# Reading a nanobody interface on a DUF1902 protein

The binder covers a patch of β-strands rich in tyrosine and isoleucine, bordered by helical residues and largely polar loops. This surface belongs to the target, a bacterial DUF1902 domain-containing protein. The binder is a 126-residue nanobody with three binding loops, CDR1, CDR2 and CDR3.

Target sequence: MKKQEIILSMQMAFLGAICNKVRLIAFDMTEELFTLYVYIDSPLTDDEYEAIDSAVTDVLADFPNFLHEKIYIIESNDNILSLNMHKGCFYMRFENQFN

Starting binder: QVQLQESGGGLVQAGGSLRLSCAASGRISSDNPMGWYRQAPGKEREFVATILSPDDTYYADSVKGRFTISRDNAKNTVYLQMNSLKPEDTAVYYCAAPDPDKTYIDPNRPRFMDYWGQGTQVTVSS

In silico complex, binder last:
């Protein structure tokens, strides 16, 4: 499975799904597990979580080899460039005060 | 079916160090997230640190730079190295983990953790 294909699928699926609390979205994968890392600066509402969950479902529909998924919601105020991007990052919020 | 056992608590003077251990058994594997939480008297349980798999760690702002979470996969054990301890670090420290089958995991919120150890007391005197 090629990294480029899953990144494109995620970019399409997440159109309109990323609220302003989200700082960075990274992902990781194994043969059967897809993992999403959503870094936030404040707690998500149920609707905001549901948007992310729906987008992940759309991605997984394109990649049936993933039998399981994990979504980690991580509240962090660390410098955005220090956040772990794992296998890849497809969203990074503009932050005026980072180095 | 899942057991978490903390150890390593005790009394230490301010500026000192302690190392907590959490041995996991049952369905909790080295790929499962684990974290440390603490509860001071009269306060709600609060997030301290979490280790996600693979090597990915996050800390509460109040402990950054002083505490380090780590994992020994061979022993299925998670550690919390606590340096430069302050009296405000006095609490019962718990390790916790979400159910391995859980899809949504927010380690900053203790209510999302499904399995808890019994806790170990850390007391920091001035």
């Amino acid at each position: 499975m090629k990294k480029q294909e899953i990144i494109l699928s995620m970019q399409m699926a997440f159109l309109g799904a990323i609220c302003n609390k989200v700082r960075l979205i990274a992902f990781d994968m194994t043969e059967e597990l897809f993992t999403l890392y959503v870094y936030i600066d404040s707690p998500l509402t149920d609707d905001e979580y549901e948007a992310i969950d729906s987008a992940v479902t759309d991605v997984l529909a394109d990649f049936p080899n993933f039998l399981h998924e994990k979504i980690y919601i991580i509240e962090s105020n660390d410098n955005i460039l220090s956040l772990n991007m794992h296998k890849g990052c497809f969203y990074m919020r503009f932050e005026n005060q980072f180095n | 079916q899942v057991q978490l056992q903390e150890s390593g608590g005790g009394l230490v003077q301010a500026g000192g160090s302690l190392r907590l251990s959490c041995a996991a058994s049952g369905r909790i594997s080295s790929d499962n997230p684990m974290g440390w939480y603490r509860q001071a008297p009269g306060k709600e349980r609060e997030f301290v640190a979490t280790i996600l798999s693979p090597d990915d760690t996050y800390y509460a702002d109040s402990v950054k730079g002083r505490f380090t979470i780590s994992r020994d996969n061979a022993k299925n054990t998670v550690y919390l190295q606590m340096n430069s301890l302050k009296p405000e670090d006095t609490a019962v420290y718990y390790c916790a983990a979400p159910d391995p089958d859980k899809t949504y995991i927010d380690p900053n919120r203790p209510r999302f953790m499904d399995y808890w150890g019994q806790g170990t007391q850390v007391t920091v005197s001035s």

All structures and outcomes here are computed by a model, and no binding was measured. Numbering runs sequentially along each chain and follows no antibody scheme. Target residues are labelled as such, and all others belong to the binder. Each mutant is made from, and compared with, the best design so far, initially the starting binder.

## Y58W and I105F

In CDR2, Y58 hydrogen-bonds to target Y39 and lies against target Y39 and I74. In CDR3, I105 pairs its backbone with target I71 and I73 and rests on target Y72. Is this mutant predicted to bind more strongly?

Prediction: No, far more weakly. W58 touches additional residues but loses the hydrogen bond. F105 keeps the old contacts, while Y104 slips off target I73. Either larger ring could be responsible.

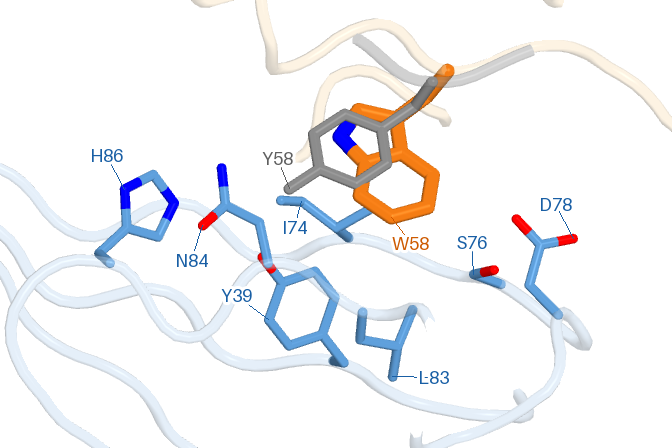
Y58W is shown near target Y39 and I74, with the old side chain gray, the new one orange and target residues blue. These views use one predicted model apiece and draw its polar contacts as dashes; the discussion ignores those that don't recur across predictions.

## Y104G

Y104 in CDR3 leans against target Y49 and I73. How does predicted affinity change with glycine?

Prediction: It falls. G104 only grazes target Y49 and I71, probably leaving a hydrophobic patch uncovered.

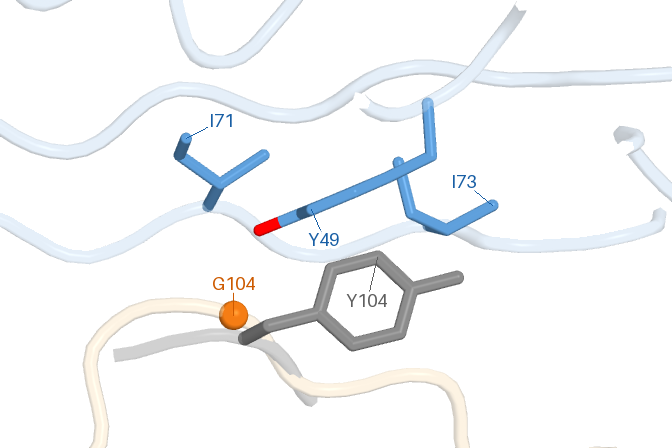
Y104G is shown with target Y49, I71 and I73.

## L52I and D56E

In CDR2, L52 contacts target Y37 and Y72, and D56 hydrogen-bonds to target N84 and H86. Are these mutations expected to increase affinity?

Prediction: No, little change is expected. I52 trades target Y37 for target I74, and E56 keeps both hydrogen bonds. Each preserves its chemical character, which may explain the tolerance.

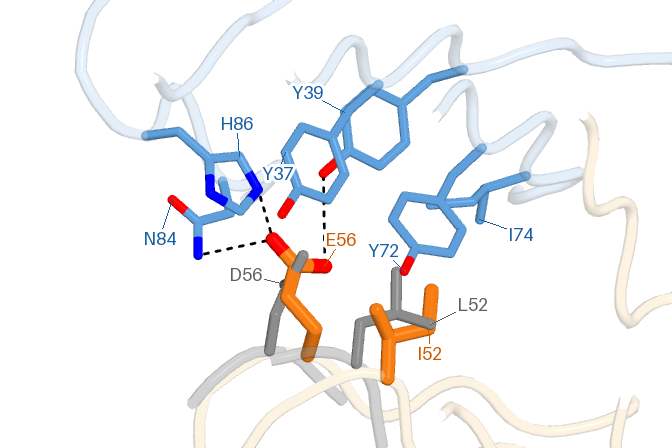
L52I and D56E appear with target Y37, Y72, I74, N84 and H86.

## S53D and D55I

In CDR2, S53 just brushes target Y37, as D55 does target N84. Does this pair tend to improve or spoil modelled binding?

Prediction: It seems to do neither. Binder D53 stays marginal and I55 finds no lasting partner, suggesting that both sites are peripheral. Y104 exchanges target Y49 and I73 for packing and a hydrogen bond with target D53.

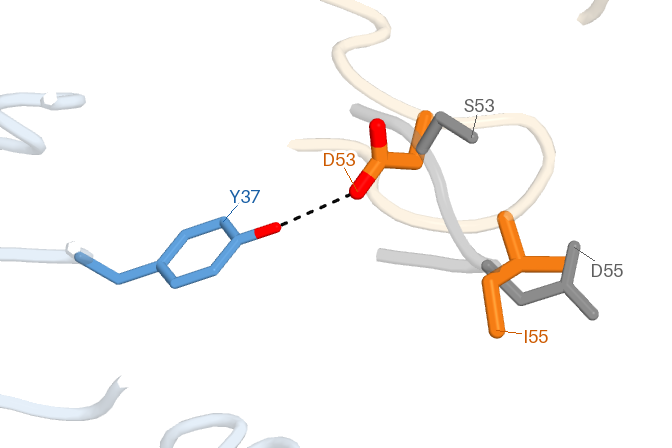
S53D and D55I are drawn with target Y37.

## D99S

D99 in CDR3 has no stable contact with the target. Is the serine mutant predicted to be a stronger binder?

Prediction: No, about equivalent. S99 also stays out of contact, so the charge here appears dispensable.

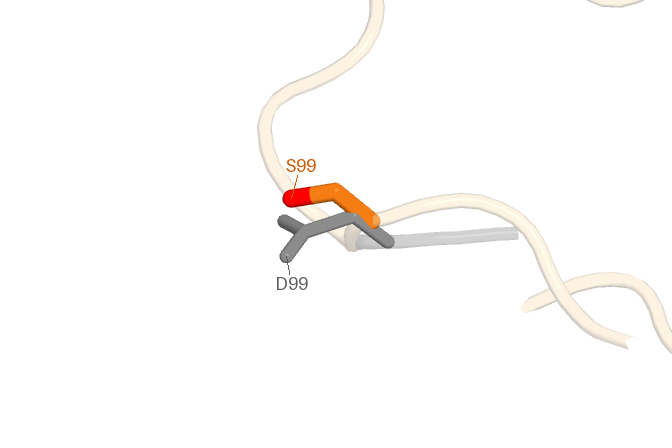
D99S is shown with no target residue close enough to draw.

## I105M

I105 sits against target Y72, its backbone bonded to target I71 and I73. What happens to predicted affinity with methionine?

Prediction: It falls sharply. M105 retains these contacts and D55 gains a backbone hydrogen bond to target N84, so the contacts do not explain the loss. Isoleucine branches close to the backbone and favors strand geometry, which may steady the pairing.

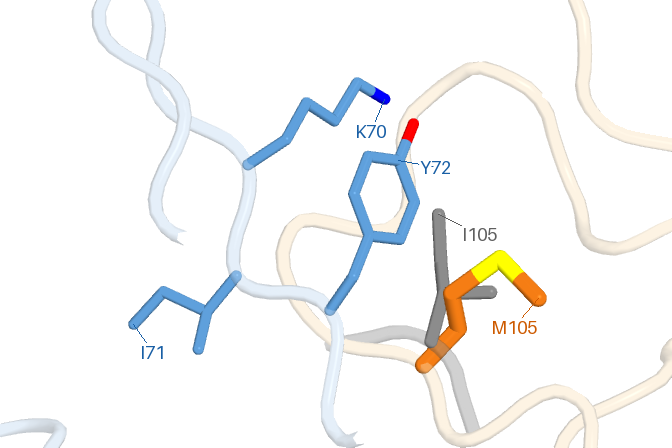
I105M appears beside target K70, I71 and Y72.

## D56Y

D56 in CDR2 hydrogen-bonds to target loop residues N84 and H86. Is tyrosine expected to increase affinity?

Prediction: No, a decrease is expected. Y56 presses against target Y37, I74, N84 and H86 but loses both bonds. It bonds instead to target Y39, while the bonds from Y58 to target Y39 and from N108 to target E75 disappear. The ring seems to disrupt a polar network that either acidic residue supports.

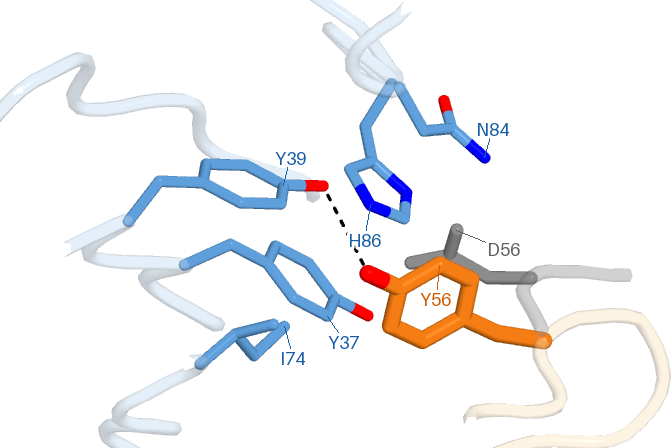
D56Y is shown among target Y37, Y39, I74, N84 and H86.

## P33I and D56E

P33 in CDR1 rests on target Y72, and D56 bonds to target N84 and H86. Do these mutations help or harm modelled binding?

Prediction: They seem to do neither. I33 and E56 preserve those contacts, which probably accounts for the result. Added packing of Y58 on target S76 and Y104 on target D53 brings no evident benefit.

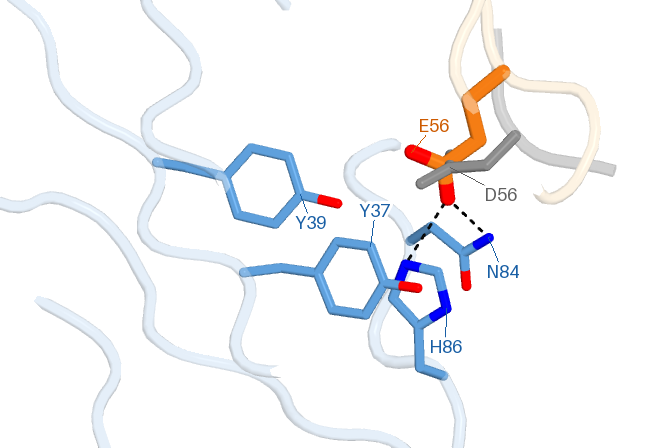
D56E is drawn with target Y37, Y39, N84 and H86.

## P54E and Y104G

P54 in CDR2 has no persistent target contact, while Y104 lies against target Y49 and I73. Is this mutant predicted to bind more tightly than the best design so far?

Prediction: No, more weakly. E54 finds no partner, and G104 scarcely reaches the target. Y104G alone also scores as a loss, making the missing ring the likely cause.

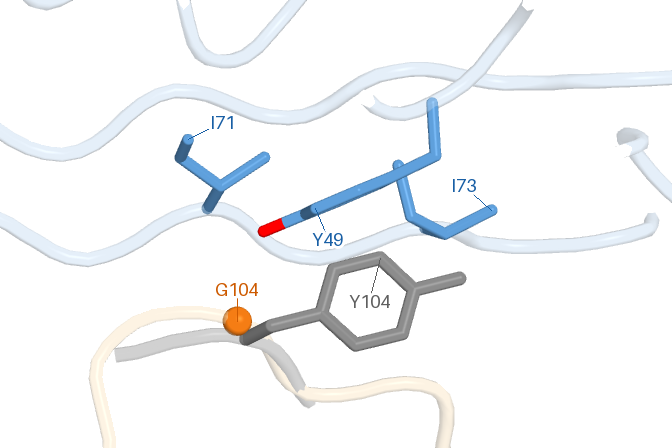
Y104G appears near target Y49, I71 and I73.

## P54F

P54 does not steadily engage the target. How does predicted affinity respond to phenylalanine?

Prediction: It holds steady. F54 also makes no lasting contact, suggesting that this position lies outside the working interface. Y104 loses contact with target I73 at no apparent cost.

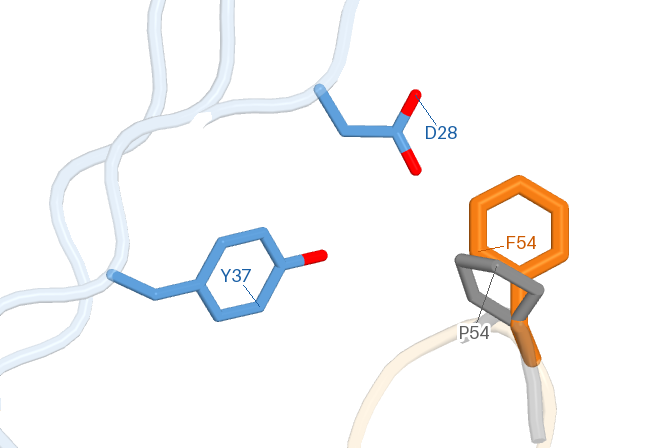
P54F is shown with target D28 and Y37.

## D56E and I105F

D56 bonds to target N84 and H86, while I105 pairs with target I71 and I73 and touches target Y72. Is an increase in affinity expected?

Prediction: No, a large decrease is expected. Both positions keep their partners, though Y104 leaves target I73. Other mutants tolerate both D56E and that lost contact, so suspicion falls on I105F. Like methionine, phenylalanine lacks the β-branching of isoleucine.

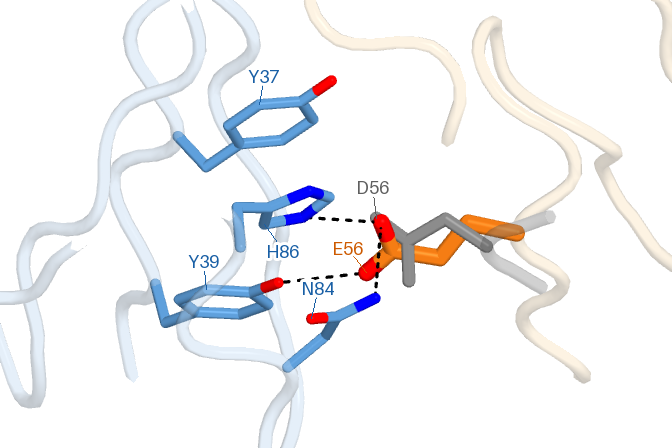
D56E appears among target Y37, Y39, N84 and H86.

## K102R and P107I

In CDR3, K102 makes a backbone hydrogen bond to target K70, and P107 only skims target I73. Does this pair tend to improve or spoil modelled binding?

Prediction: It improves it greatly, and this mutant replaces the start as the best design so far. R102 keeps the same bond, while I107 pairs its backbone with target I73 and packs against target I74. Proline has no backbone NH to donate, so replacing it probably extends the strand pairing, although neither mutation is tested alone.

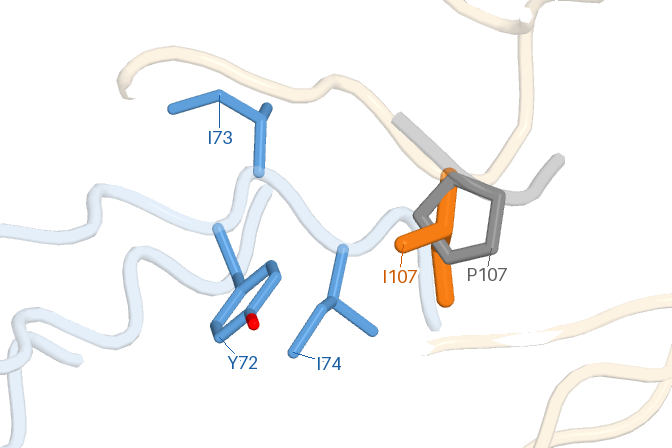
P107I is drawn beside target Y72, I73 and I74.

## I107E

I107 now bonds to the backbone of target I73 and rests on target I74. Is the glutamate mutant predicted to be a stronger binder?

Prediction: No, a far weaker one. E107 keeps the backbone bond but loses the packing. The bond alone therefore seems insufficient, with a hydrophobic side chain suiting target I74 much better than a charged one.

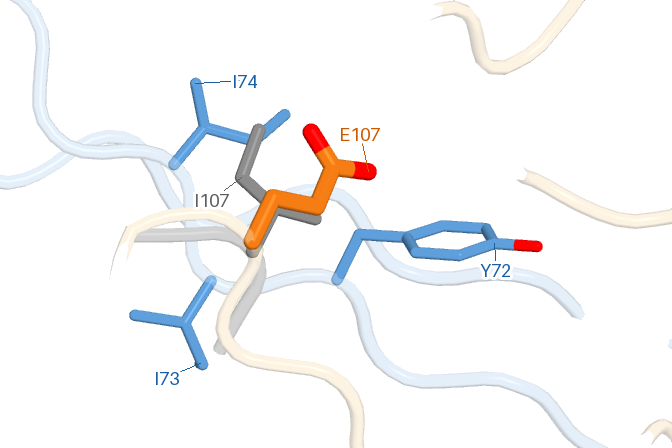
I107E is shown with target Y72, I73 and I74.

## R109W and R111K

In CDR3, R109 lies against target P43, and R111 forms a salt bridge with target D46. Which way does predicted affinity move with these mutations?

Prediction: It falls. W109 still meets target P43, but K111 holds no stable contact despite its positive charge. The lost salt bridge is a plausible cause, though tryptophan may contribute.

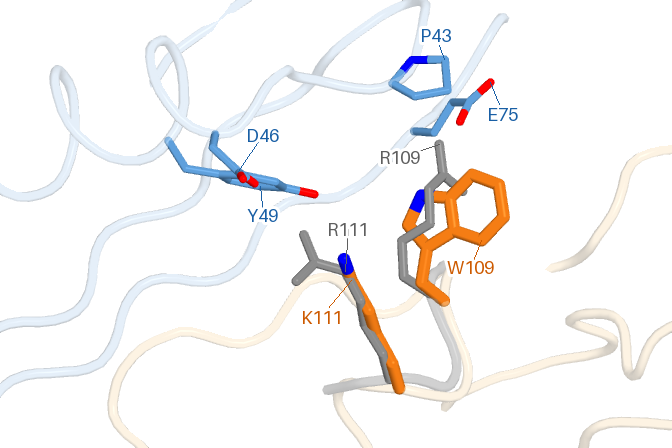
R109W and R111K appear with target P43, D46, Y49 and E75.

## Y58L

Y58 packs against target Y39 and I74 and hydrogen-bonds to the former. Is leucine expected to increase affinity?

Prediction: No, a large decrease is expected. L58 retains only target I74, and D56 loses its bond to target N84. Tyrosine probably suits this spot because it offers both a ring for packing and a hydroxyl for bonding.

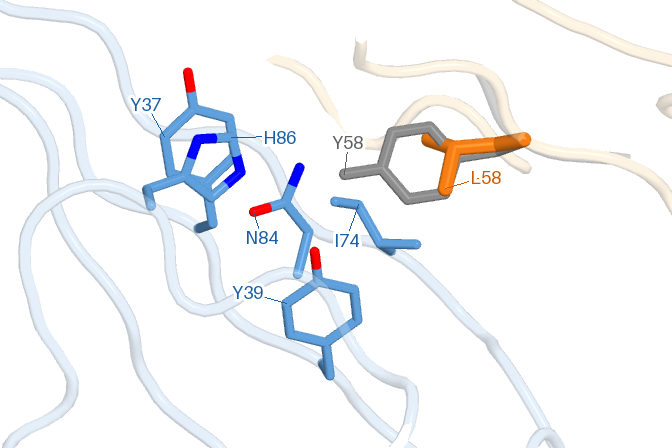
Y58L is drawn near target Y39, I74 and N84.

## D106W

D106 in CDR3 hydrogen-bonds to target Y49 and touches target Y49 and I73. Does tryptophan improve or spoil modelled binding?

Prediction: It seems to do neither. W106 gives up target Y49 but spreads over target I40, P43, I73 and E75, hydrogen-bonding to the last. The gains may offset the loss.

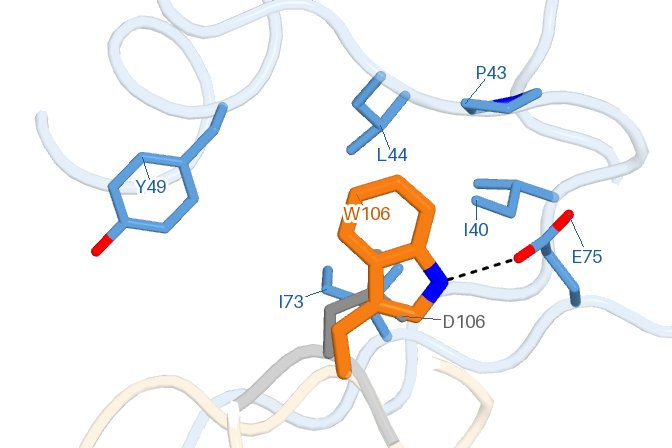
D106W is shown among target I40, P43, Y49, I73 and E75.

## Y104L

In the best design so far, Y104 bonds to the backbone of target Y49 and contacts target Y49, I71 and I73. Is the leucine mutant predicted to bind more strongly?

Prediction: Yes, more strongly, and Y104L is carried forward. L104 loses the hydrogen bond but keeps the packing and adds target D53. Leucine may fit between helix and strand more comfortably than tyrosine, while filling space that glycine leaves empty.

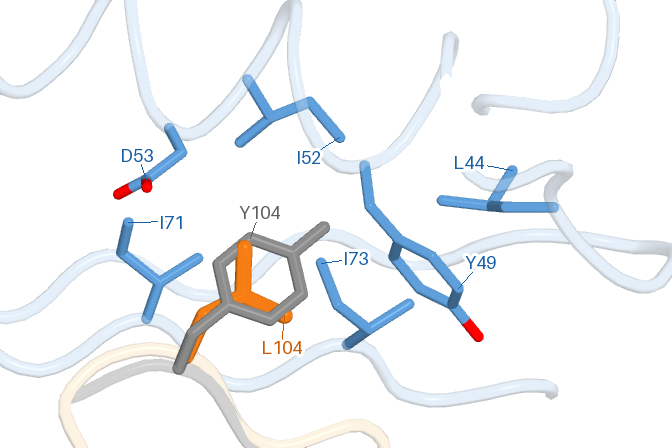
Y104L appears with target Y49, D53, I71 and I73.

## D106L

D106 still bonds to target Y49 and lies against target Y49 and I73. How does predicted affinity change with leucine?

Prediction: It falls steeply. L106 touches only target I73. L104 loses target D53 and framework D61 loses its bond to target N77, although D56 and I107 gain some packing. Tryptophan also abandons target Y49, so the trouble with leucine may be that it supplies no replacement contacts of its own.

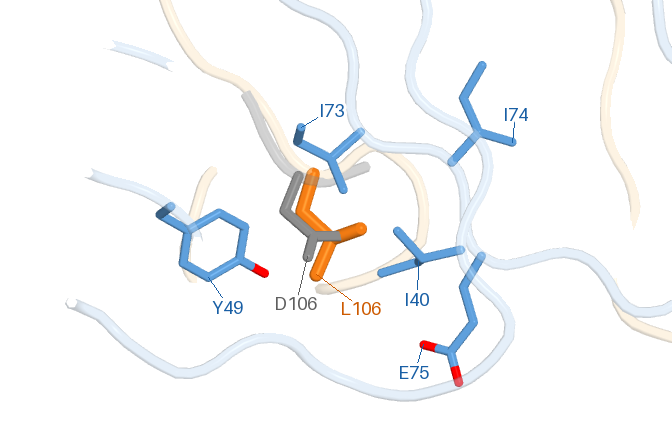
D106L is drawn with target I40, Y49, I73 and E75.

## P33A

P33 in CDR1 sits against target Y72. Is alanine expected to increase affinity?

Prediction: No, essentially no change is expected. A33 still reaches target Y72. Isoleucine does too, suggesting that several nonpolar shapes can serve here.

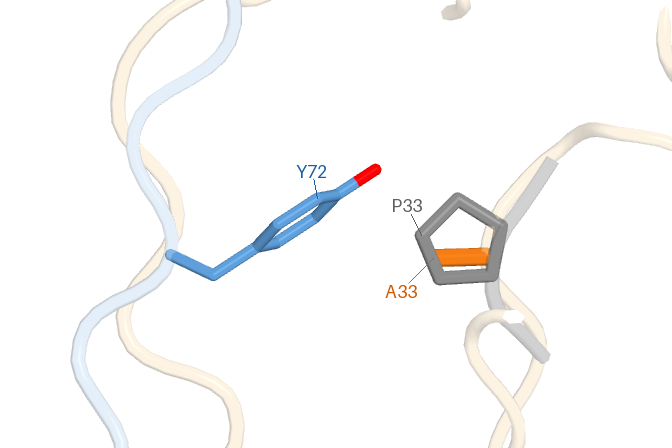
P33A is shown beside target Y72.

## The overall best design

The best design carries K102R, Y104L and P107I. It is predicted to bind far better than the start, and its interface is modelled with confidence.

Final binder: QVQLQESGGGLVQAGGSLRLSCAASGRISSDNPMGWYRQAPGKEREFVATILSPDDTYYADSVKGRFTISRDNAKNTVYLQMNSLKPEDTAVYYCAAPDPDRTLIDINRPRFMDYWGQGTQVTVSS

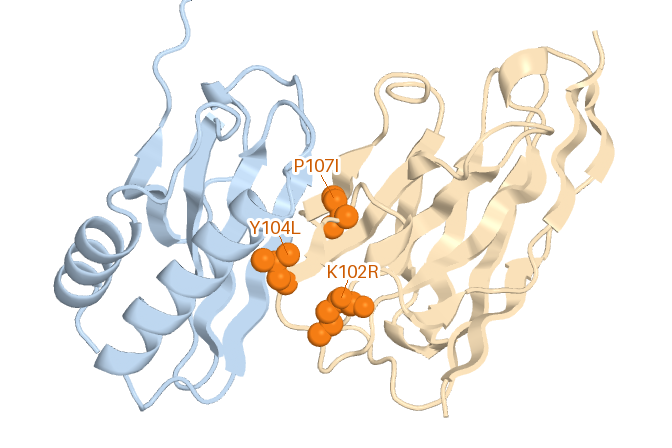
The whole final complex is shown with the target pale blue, the binder pale orange and the side chains changed by K102R, Y104L and P107I as orange spheres.

## What this target wants

The predictions favor a CDR3 that runs alongside the target strand, with T103, I105 and I107 pairing their backbones with target I71 and I73. Along this stretch they prefer leucine at 104, isoleucine at 105, and a hydrophobic residue with a free backbone NH at 107. Position 106 accepts aspartate or tryptophan, each combining packing with a hydrogen bond. Arginines at 109 and 111 form salt bridges with target E75 and D46, respectively, in the final model.

In CDR2, the predictions favor tyrosine at 58 against target Y39 and I74, and an acidic residue at 56 facing target N84 and H86. Binder positions 33, 52 to 55 and 99 appear tolerant but offer no gain among the mutants tried.

The changes to avoid, by these predictions, are glycine at 104, methionine and probably phenylalanine at 105, leucine at 58 or 106, glutamate at 107, tyrosine at 56, and R109W together with R111K.